Nanobody substitutions against the phage tail component HK97-gp10

Target, HK97-gp10 from an uncultured Caudovirales phage: MSAVVEKKKAFTKNQCHNIYVEAYEAGMKAGNEVGVPKFVVGDAIGLSNEIDYTKPTFIMDGLCGFAWVNIKPARGAFVNYLKSRQVGSNGYYGGFEIWVREFGQSVDRKTAFARAFADVLNKYGINASVGSRLD

Starting nanobody: QVQLVESGGGLVQSGDSLRLSCTASGRLSDFDIVGWYRQAPGKRRELVADIKSSGSTYYADSVKGRFTISRDNTKDTVYLQMNSLKPEDTAVYYCNAIWARRRKEYWGKGTQVTVSS

Predicted complex (target, then binder):
């Protein structure tokens, strides 16, 4: 019975690159496809809910927050590849962590990125999980 | 409670330089990533540059070769040197810091940079 104790072959550098590119592209697609409310942010007129358009205004994509991918254990060919590309860092609570910097402040887009990224890693047997927090 | 305070923004002409400063009320060295985002009117907030605790840096393609991020942990300050400014760089610039261990992200209130032609 080899399935439970079958040893994984180490990924080559090229294989790690291809996995990373696939995960990154999946993450970007997922983050871009998230439907979130867009709203204008600006200074209020007095104590009203009306935006003072004589001052700068901005568009926000949903609620604000952040997200990350955690890979456990924080070693092996794929983690070494990430380190060589200066992607991510060791997590203080274990694992290797990649913080989502894309999508400005949008927690929903960042979480979708992280989930799709992690799903690709798990497809290749790289143990990955997602974390997120609202601001 | 950490606060990030930006300074150095202003109105300049195309081709000018500015240096933005962001001072943390706590120790800058406690953060894993510190950087600058910007947001122009009608646009999403975008990452401009960041610097990791390792010293590794990132720059958006639109600013590479013109902007330089650096930090001084003895003054708890991160800097964005902005050279060869263009009208397209007009935005509110926000300091950002990530304290990964504590699962915290901090934002400054922003400083306006306006580049006229």
């Amino acid at each position: 019975m080899s399935a439970v104790v079958e040893k994984k072959k180490a990924f080559t550098k090229n294989q790690c690159h291809n996995i990373y590119v696939e995960a990154y592209e999946a993450g970007m697609k997922a983050g871009n496809e998230v439907g979130v409310p867009k709203f204008v942010v600006g200074d209020a007129i007095g104590l009203s809910n009306e935006i003072d358009y004589t001052k700068p205004t901005f568009i926000m994509d949903g609620l604000c927050g952040f997200a990350w991918v955690n890979i456990k254990p924080a070693r092996g060919a794929f983690v070494n590849y990430l380190k060589s590309r200066q992607v991510g860092s060791n997590g203080y609570y274990g694992g290797f962590e990649i913080w989502v910097r894309e999508f400005g402040q949008s927690v929903d887009r960042k979480t979708a990125f992280a989930r799709a990224f992690a799903d690709v890693l798990n497809k290749y047997g790289i143990n990955a999980s997602v974390g997120s927090r609202l601001d | 409670q950490v606060q990030l305070v930006e300074s150095g923004g202003g109105l300049v002409q195309s081709g000018d330089s500015l240096r933005l400063s962001c001072t943390a009320s706590g120790r800058l060295s406690d953060f894993d990533i510190v950087g600058w985002y910007r947001q122009a009117p009608g646009k999403r907030r975008e990452l401009v540059a960041d610097i990791k605790s390792s010293g590794s840096t990132y720059y958006a393609d639109s600013v590479k070769g013109r902007f330089t991020i650096s930090r001084d942990n003895t003054k708890d300050t991160v800097y964005l040197q902005m050279n060869s400014l263009k009208p397209e760089d007009t935005a509110v610039y926000y300091c950002n810091a990530i304290w990964a261990r504590r699962r915290k992200e901090y934002w400054g209130k922003g400083t306006q940079v306006t580049v006229s032609s």

The site centered on a sheet carrying the target's Phe66, Trp68, Glu97 and Trp99, with Tyr92, Tyr93 and Arg101 in nearby loops. The binder met it with CDR3, parts of CDR1 and CDR2, and framework residues. Numbering is sequential along each chain, not by an antibody scheme. All structures, and all judgments of whether binding rose or fell, were computed rather than measured.

The first mutant combined Asp32Thr in CDR1 with Lys104Val in CDR3. Asp32 had no steady contact, and Lys104 only grazed the target's Phe66. The predicted outcome was a loss of binding. No reliable pose emerged, and such sparse original contacts did not explain why.

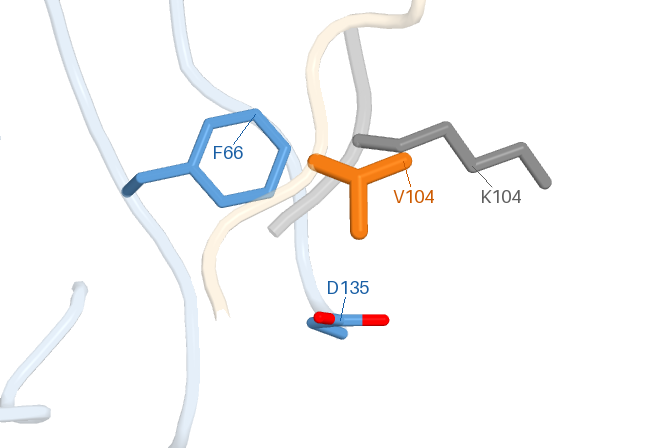
Lys104Val near the target's Phe66 and Asp135, with the old side chain gray, the new one orange and target residues blue. The close-ups each come from a single predicted structure, whose polar contacts are dashed; the text counts only contacts that most of the models share.

Asp32Gln was paired with Arg101Val. The binder's Arg101, in CDR3, lay against the target's Tyr92 and made a backbone hydrogen bond to Tyr93. Under this pair, predicted binding was worse. The complex could not be modelled confidently; short, branched valine may have covered the tyrosine ring poorly.

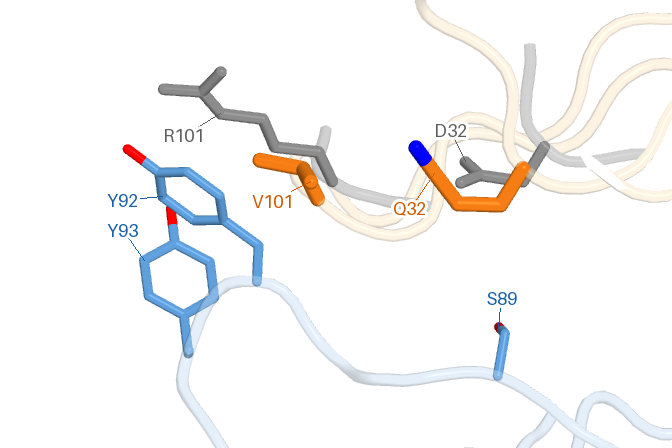
Arg101Val and Asp32Gln with the target's Ser89, Tyr92 and Tyr93.

Asp50Tyr and Arg101Lys changed the CDR2 aspartate that formed a salt bridge with the target's Arg101, and the binder's arginine on Tyr92. With both in the sequence, expected affinity was lower. The pose was uncertain. Lysine kept its position's charge, so the removed salt bridge was the likelier cause.

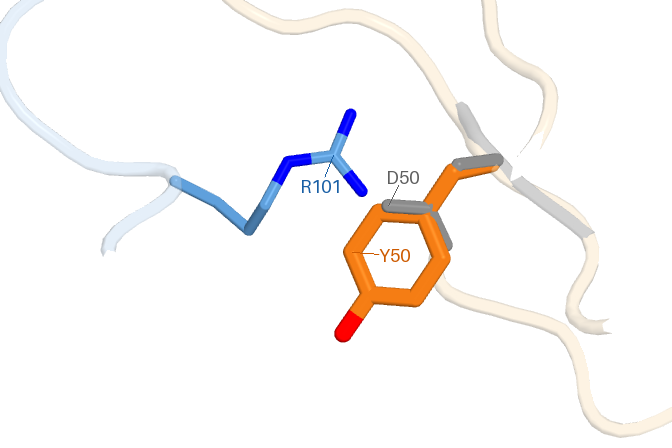
Asp50Tyr beside the target's Arg101, laid onto the earlier pose.

Arg101Gln came with Glu105Val. Besides the arginine on Tyr92, this replaced a CDR3 glutamate that rested on the target's Phe66, near the like-charged Asp135. The computed outcome was a loss of binding, with no dependable pose. Any relief of repulsion was perhaps outweighed by poorer packing.

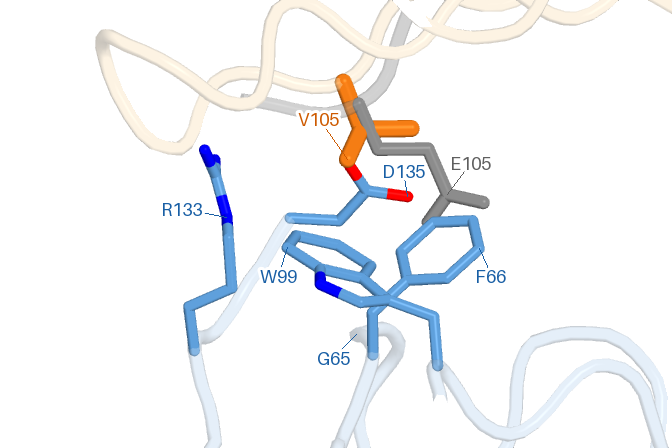
Glu105Val among the target's Phe66, Trp99, Arg133 and Asp135.

Ala100Pro and Arg103Lys both fell in CDR3. Ala100 touched the target's Trp99, while Arg103 lay on Trp68 and formed a salt bridge with Glu97. Modelled binding was worse, and the binder's placement was unresolved. Proline may have strained the loop, and lysine lacks arginine's flat group for stacking on rings.

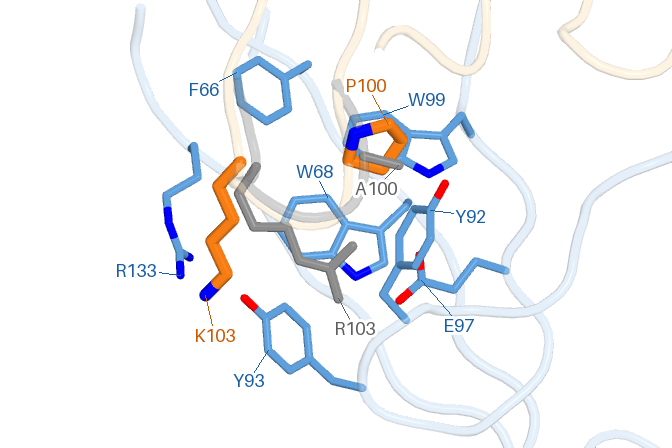
Arg103Lys and Ala100Pro, laid onto the earlier pose, near the target's Trp68, Glu97 and Trp99.

Ser56Ala in CDR2 accompanied Ile98Val in CDR3. Ser56 touched the target's Gln86, and Ile98 contacted its Trp99 and Arg101. Once these were in, predicted affinity was higher, and this mutant became the best design so far. Ala56 stayed on Gln86, and Val98 kept only Trp99. The binder's Tyr37 gained a hydrogen bond to the backbone of the target's Arg101, and the binder's Arg101 gained one to Tyr92. The smaller valine may have allowed closer seating, though neither substitution was tested alone.

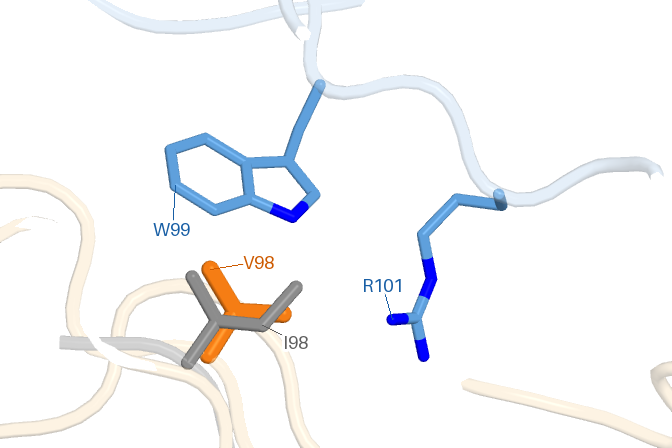
Ile98Val beside the target's Trp99 and Arg101.

On that background, Val98Lys and Ala100Leu replaced two small residues resting on the target's Trp99. The predicted result was a large loss of binding. No credible pose was found; a lysine at 98 would plausibly be crowded, and repelled by the target's Arg101.

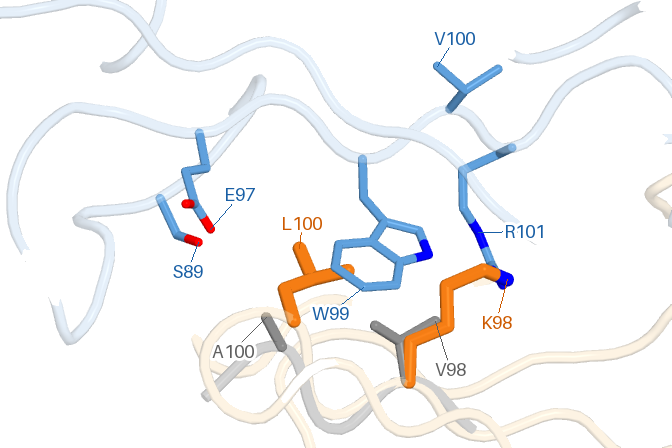
Ala100Leu and Val98Lys, laid onto the earlier pose, near the target's Ser89, Trp99 and Arg101.

Ile33Val shortened a CDR1 residue lying against the target's Arg101, while Ala56Ser restored the serine beside Gln86. Under these substitutions, computed binding was far worse, without a trustworthy pose. Serine had been compatible with the starting pose, so suspicion fell more on reduced packing at 33.

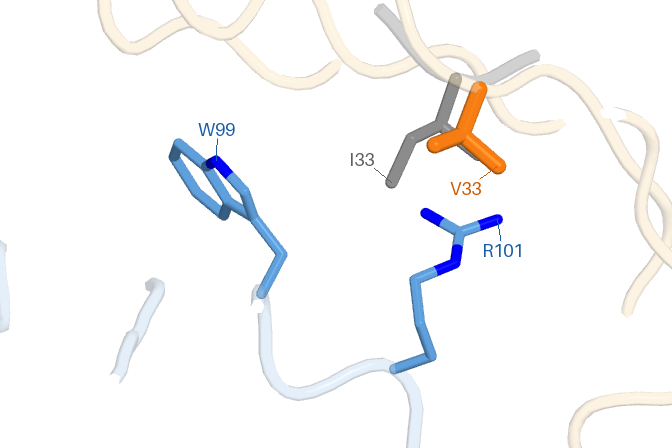
Ile33Val with the target's Trp99 and Arg101.

Asp50Asn and Arg101Tyr altered the salt bridge partner of the target's Arg101 and the binder arginine now hydrogen-bonded to Tyr92. Expected affinity was much lower, and the arrangement was uncertain. Asparagine resembles aspartate but is neutral, so both positions lost a charge that may have mattered.

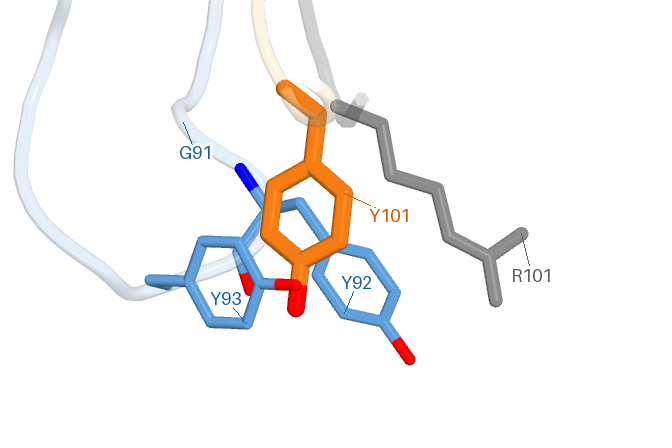
Arg101Tyr, laid onto the earlier pose, by the target's Gly91, Tyr92 and Tyr93.

Asp50Trp was combined with Arg103Lys. Asp50 paired with the target's Arg101; Arg103 by now touched Trp68, Trp99 and Arg133 while pairing with Glu97. The modelled outcome was a severe loss of binding. No pose was convincing, possibly because two charged anchors were disturbed together.

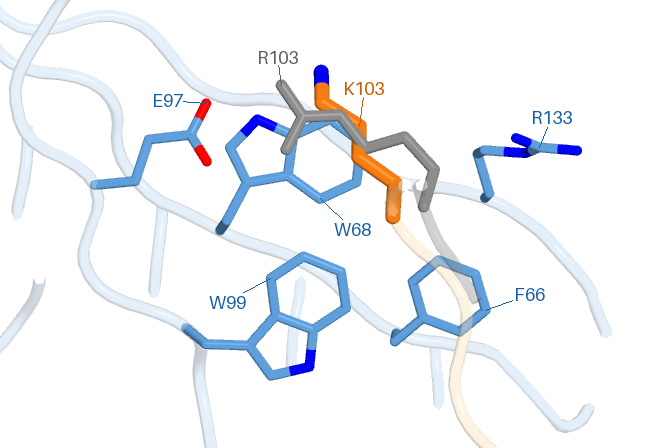
Arg103Lys, laid onto the earlier pose, among the target's Trp68, Glu97, Trp99 and Arg133.

Val98Arg with Arg103Lys changed the valine on the target's Trp99 and the arginine paired with Glu97. Predicted binding was much worse, and the binder could not be placed reliably. Bulk and positive charge near the target's Arg101 may have added to any cost at 103.

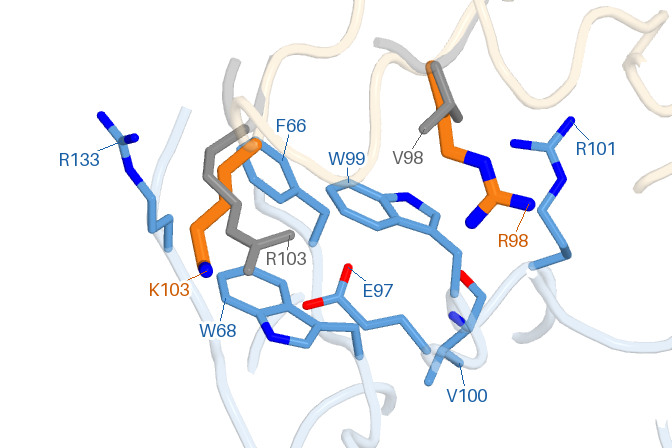
Arg103Lys and Val98Arg, laid onto the earlier pose, near the target's Glu97, Trp99 and Arg101.

Arg101Gly and Lys104Tyr replaced the binder's arginine on Tyr92 and a lysine that brushed the target's Phe66 and Trp99. With them, computed affinity was far lower. Gly101 only skimmed the target's Gly91, Tyr92 and Tyr93. Tyr104 lay against Arg133 and the binder's Arg103 reached Tyr93, but framework contacts with the target's Phe58, Ile59 and Asp61 were lost. The new packing apparently could not offset the losses.

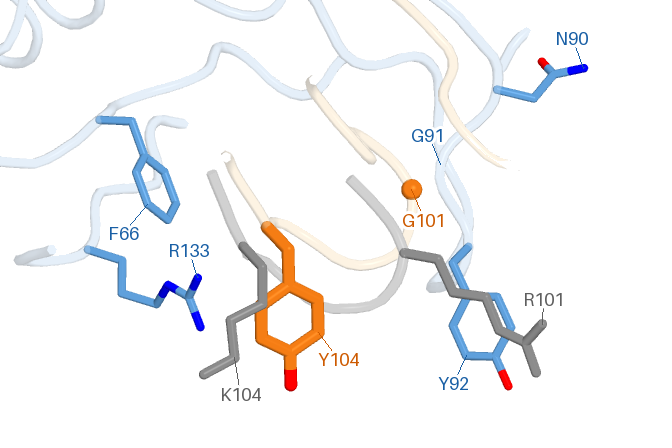
Arg101Gly and Lys104Tyr with the target's Phe66, Gly91, Tyr92 and Arg133.

Val98Tyr and Arg101Phe put rings in place of the binder residues touching the target's Trp99 and Tyr92. The expected outcome was a large loss of binding, with no well-defined pose. Tyrosine was probably too bulky at 98, and phenylalanine could not supply arginine's charge.

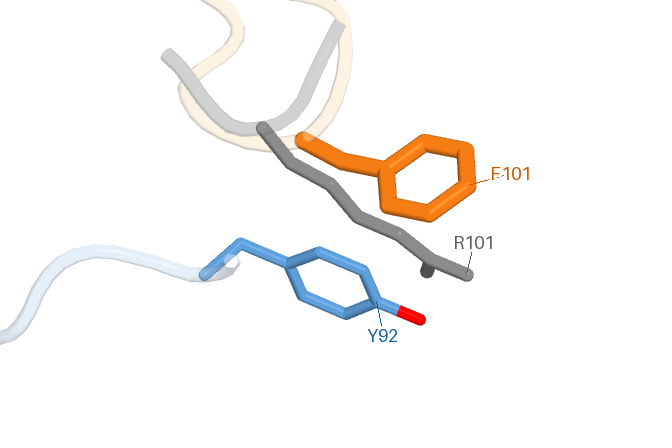
Arg101Phe beside the target's Tyr92.

Asp50Tyr and Val98Met changed the partners of the target's Arg101 and Trp99, respectively. Under this combination, modelled binding was far worse. The pose remained in doubt; the salt bridge was no longer possible, and methionine may have been too long.

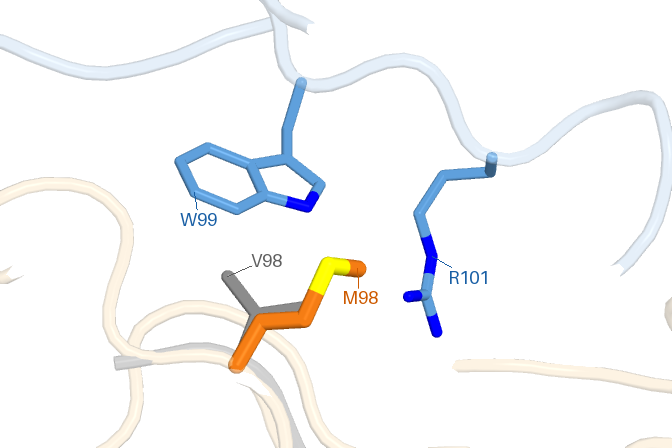
Val98Met, laid onto the earlier pose, by the target's Trp99 and Arg101.

Ala100Lys and Arg101Lys replaced the alanine on the target's Trp99 and the arginine on Tyr92. Once both were present, predicted affinity was higher, making this the best design so far. Lys100 hydrogen-bonded to the target's Ser89 and lay against Tyr92 and Trp99. Lys101 stayed on Tyr92, with a backbone hydrogen bond to Tyr93. The binder's Asp32 also engaged Tyr92, and its Arg44 hydrogen-bonded to Asn32. Some framework packing on Phe58 and Asp61 disappeared, as did a salt bridge between the binder's Glu105 and the target's Arg101. Lysine at 100 likely suited the site because its long chain could line the rings while its tip reached a polar partner, though its contribution was not isolated.

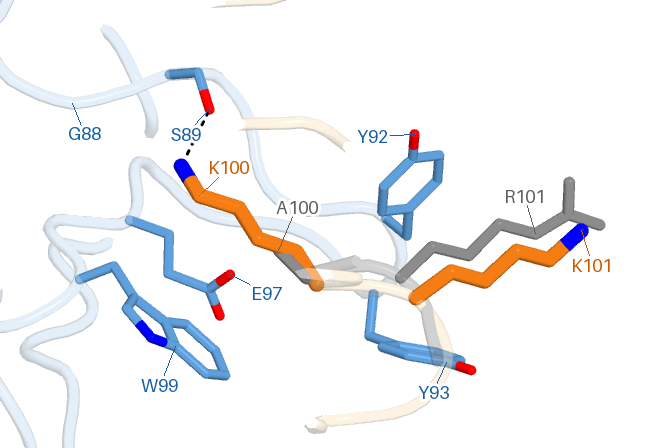
Ala100Lys and Arg101Lys near the target's Ser89, Tyr92, Tyr93 and Trp99.

With both lysines retained, Ile33Val and Asp50Asn changed two residues that contacted the target's Arg101. The predicted outcome was a large loss of binding. Neither new residue held a steady contact, and the pose shifted. The binder's Asp32 left Tyr92, Tyr37 lost its hydrogen bond, and Lys104 moved near the target's like-charged Arg133. Loosening the hold on the target's Arg101 probably unsettled the wider interface.

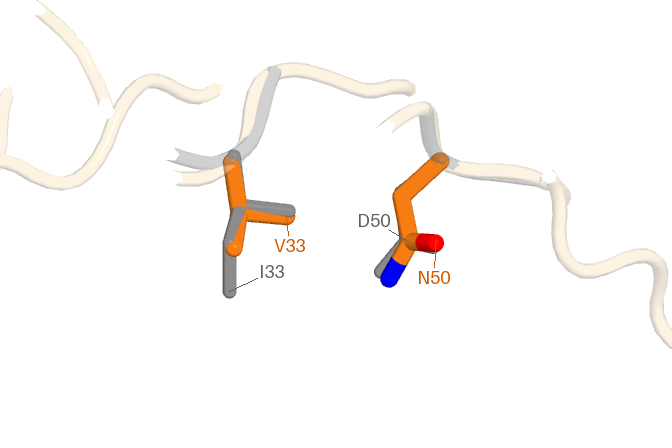
Ile33Val and Asp50Asn, with the old binder laid onto the new pose and no target residue close enough to draw.

The best design overall carried Ser56Ala, Ile98Val, Ala100Lys and Arg101Lys. Its predicted binding was far better than that of the start, and its modelled interface was moderately confident.

Final nanobody: QVQLVESGGGLVQSGDSLRLSCTASGRLSDFDIVGWYRQAPGKRRELVADIKSSGATYYADSVKGRFTISRDNTKDTVYLQMNSLKPEDTAVYYCNAVWKKRRKEYWGKGTQVTVSS

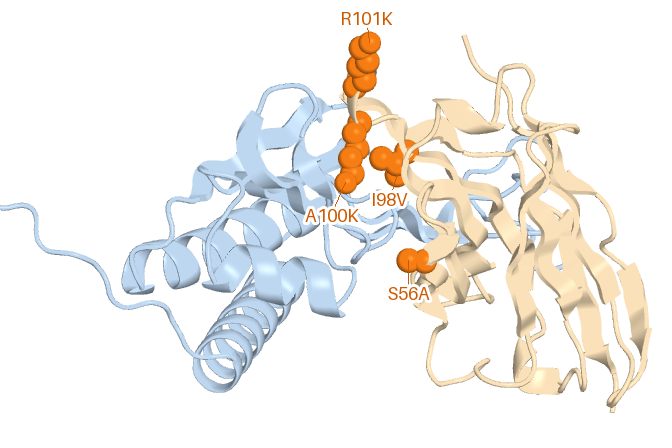
The final complex, with the target pale blue, the binder pale orange and the side chains differing from the start as orange spheres.

The predictions favored a binder that enclosed the target's Arg101, with Asp50 supplying negative charge, Ile33 packing, and Tyr37 and Asn96 hydrogen bonds. Beside the target's Trp99 they favored a small hydrophobic residue at 98. Long, positive side chains suited the aromatic patch: lysine at 100, lysine or arginine at 101, and arginine at 103, against Trp68 and Glu97. In the final model, the binder's Asp32 bonded to Tyr92, Ala56 touched Gln86, and Lys104 and Glu105 covered Phe66, with Lys104 also pairing with Asp135. Framework residues Gln39, Arg44, Arg45 and Trp107 held the target's Ile59, Asp61 and Gln105.

The predictions disfavored mutants with a neutral residue at 50 or 101, anything larger than isoleucine or as long as methionine at 98, valine at 33, proline or leucine at 100, or lysine at 103. Replacing Asp32, Lys104 or Glu105 also accompanied predicted losses. Because every mutant carried two substitutions, these preferences were inferred from pairs rather than shown for single residues.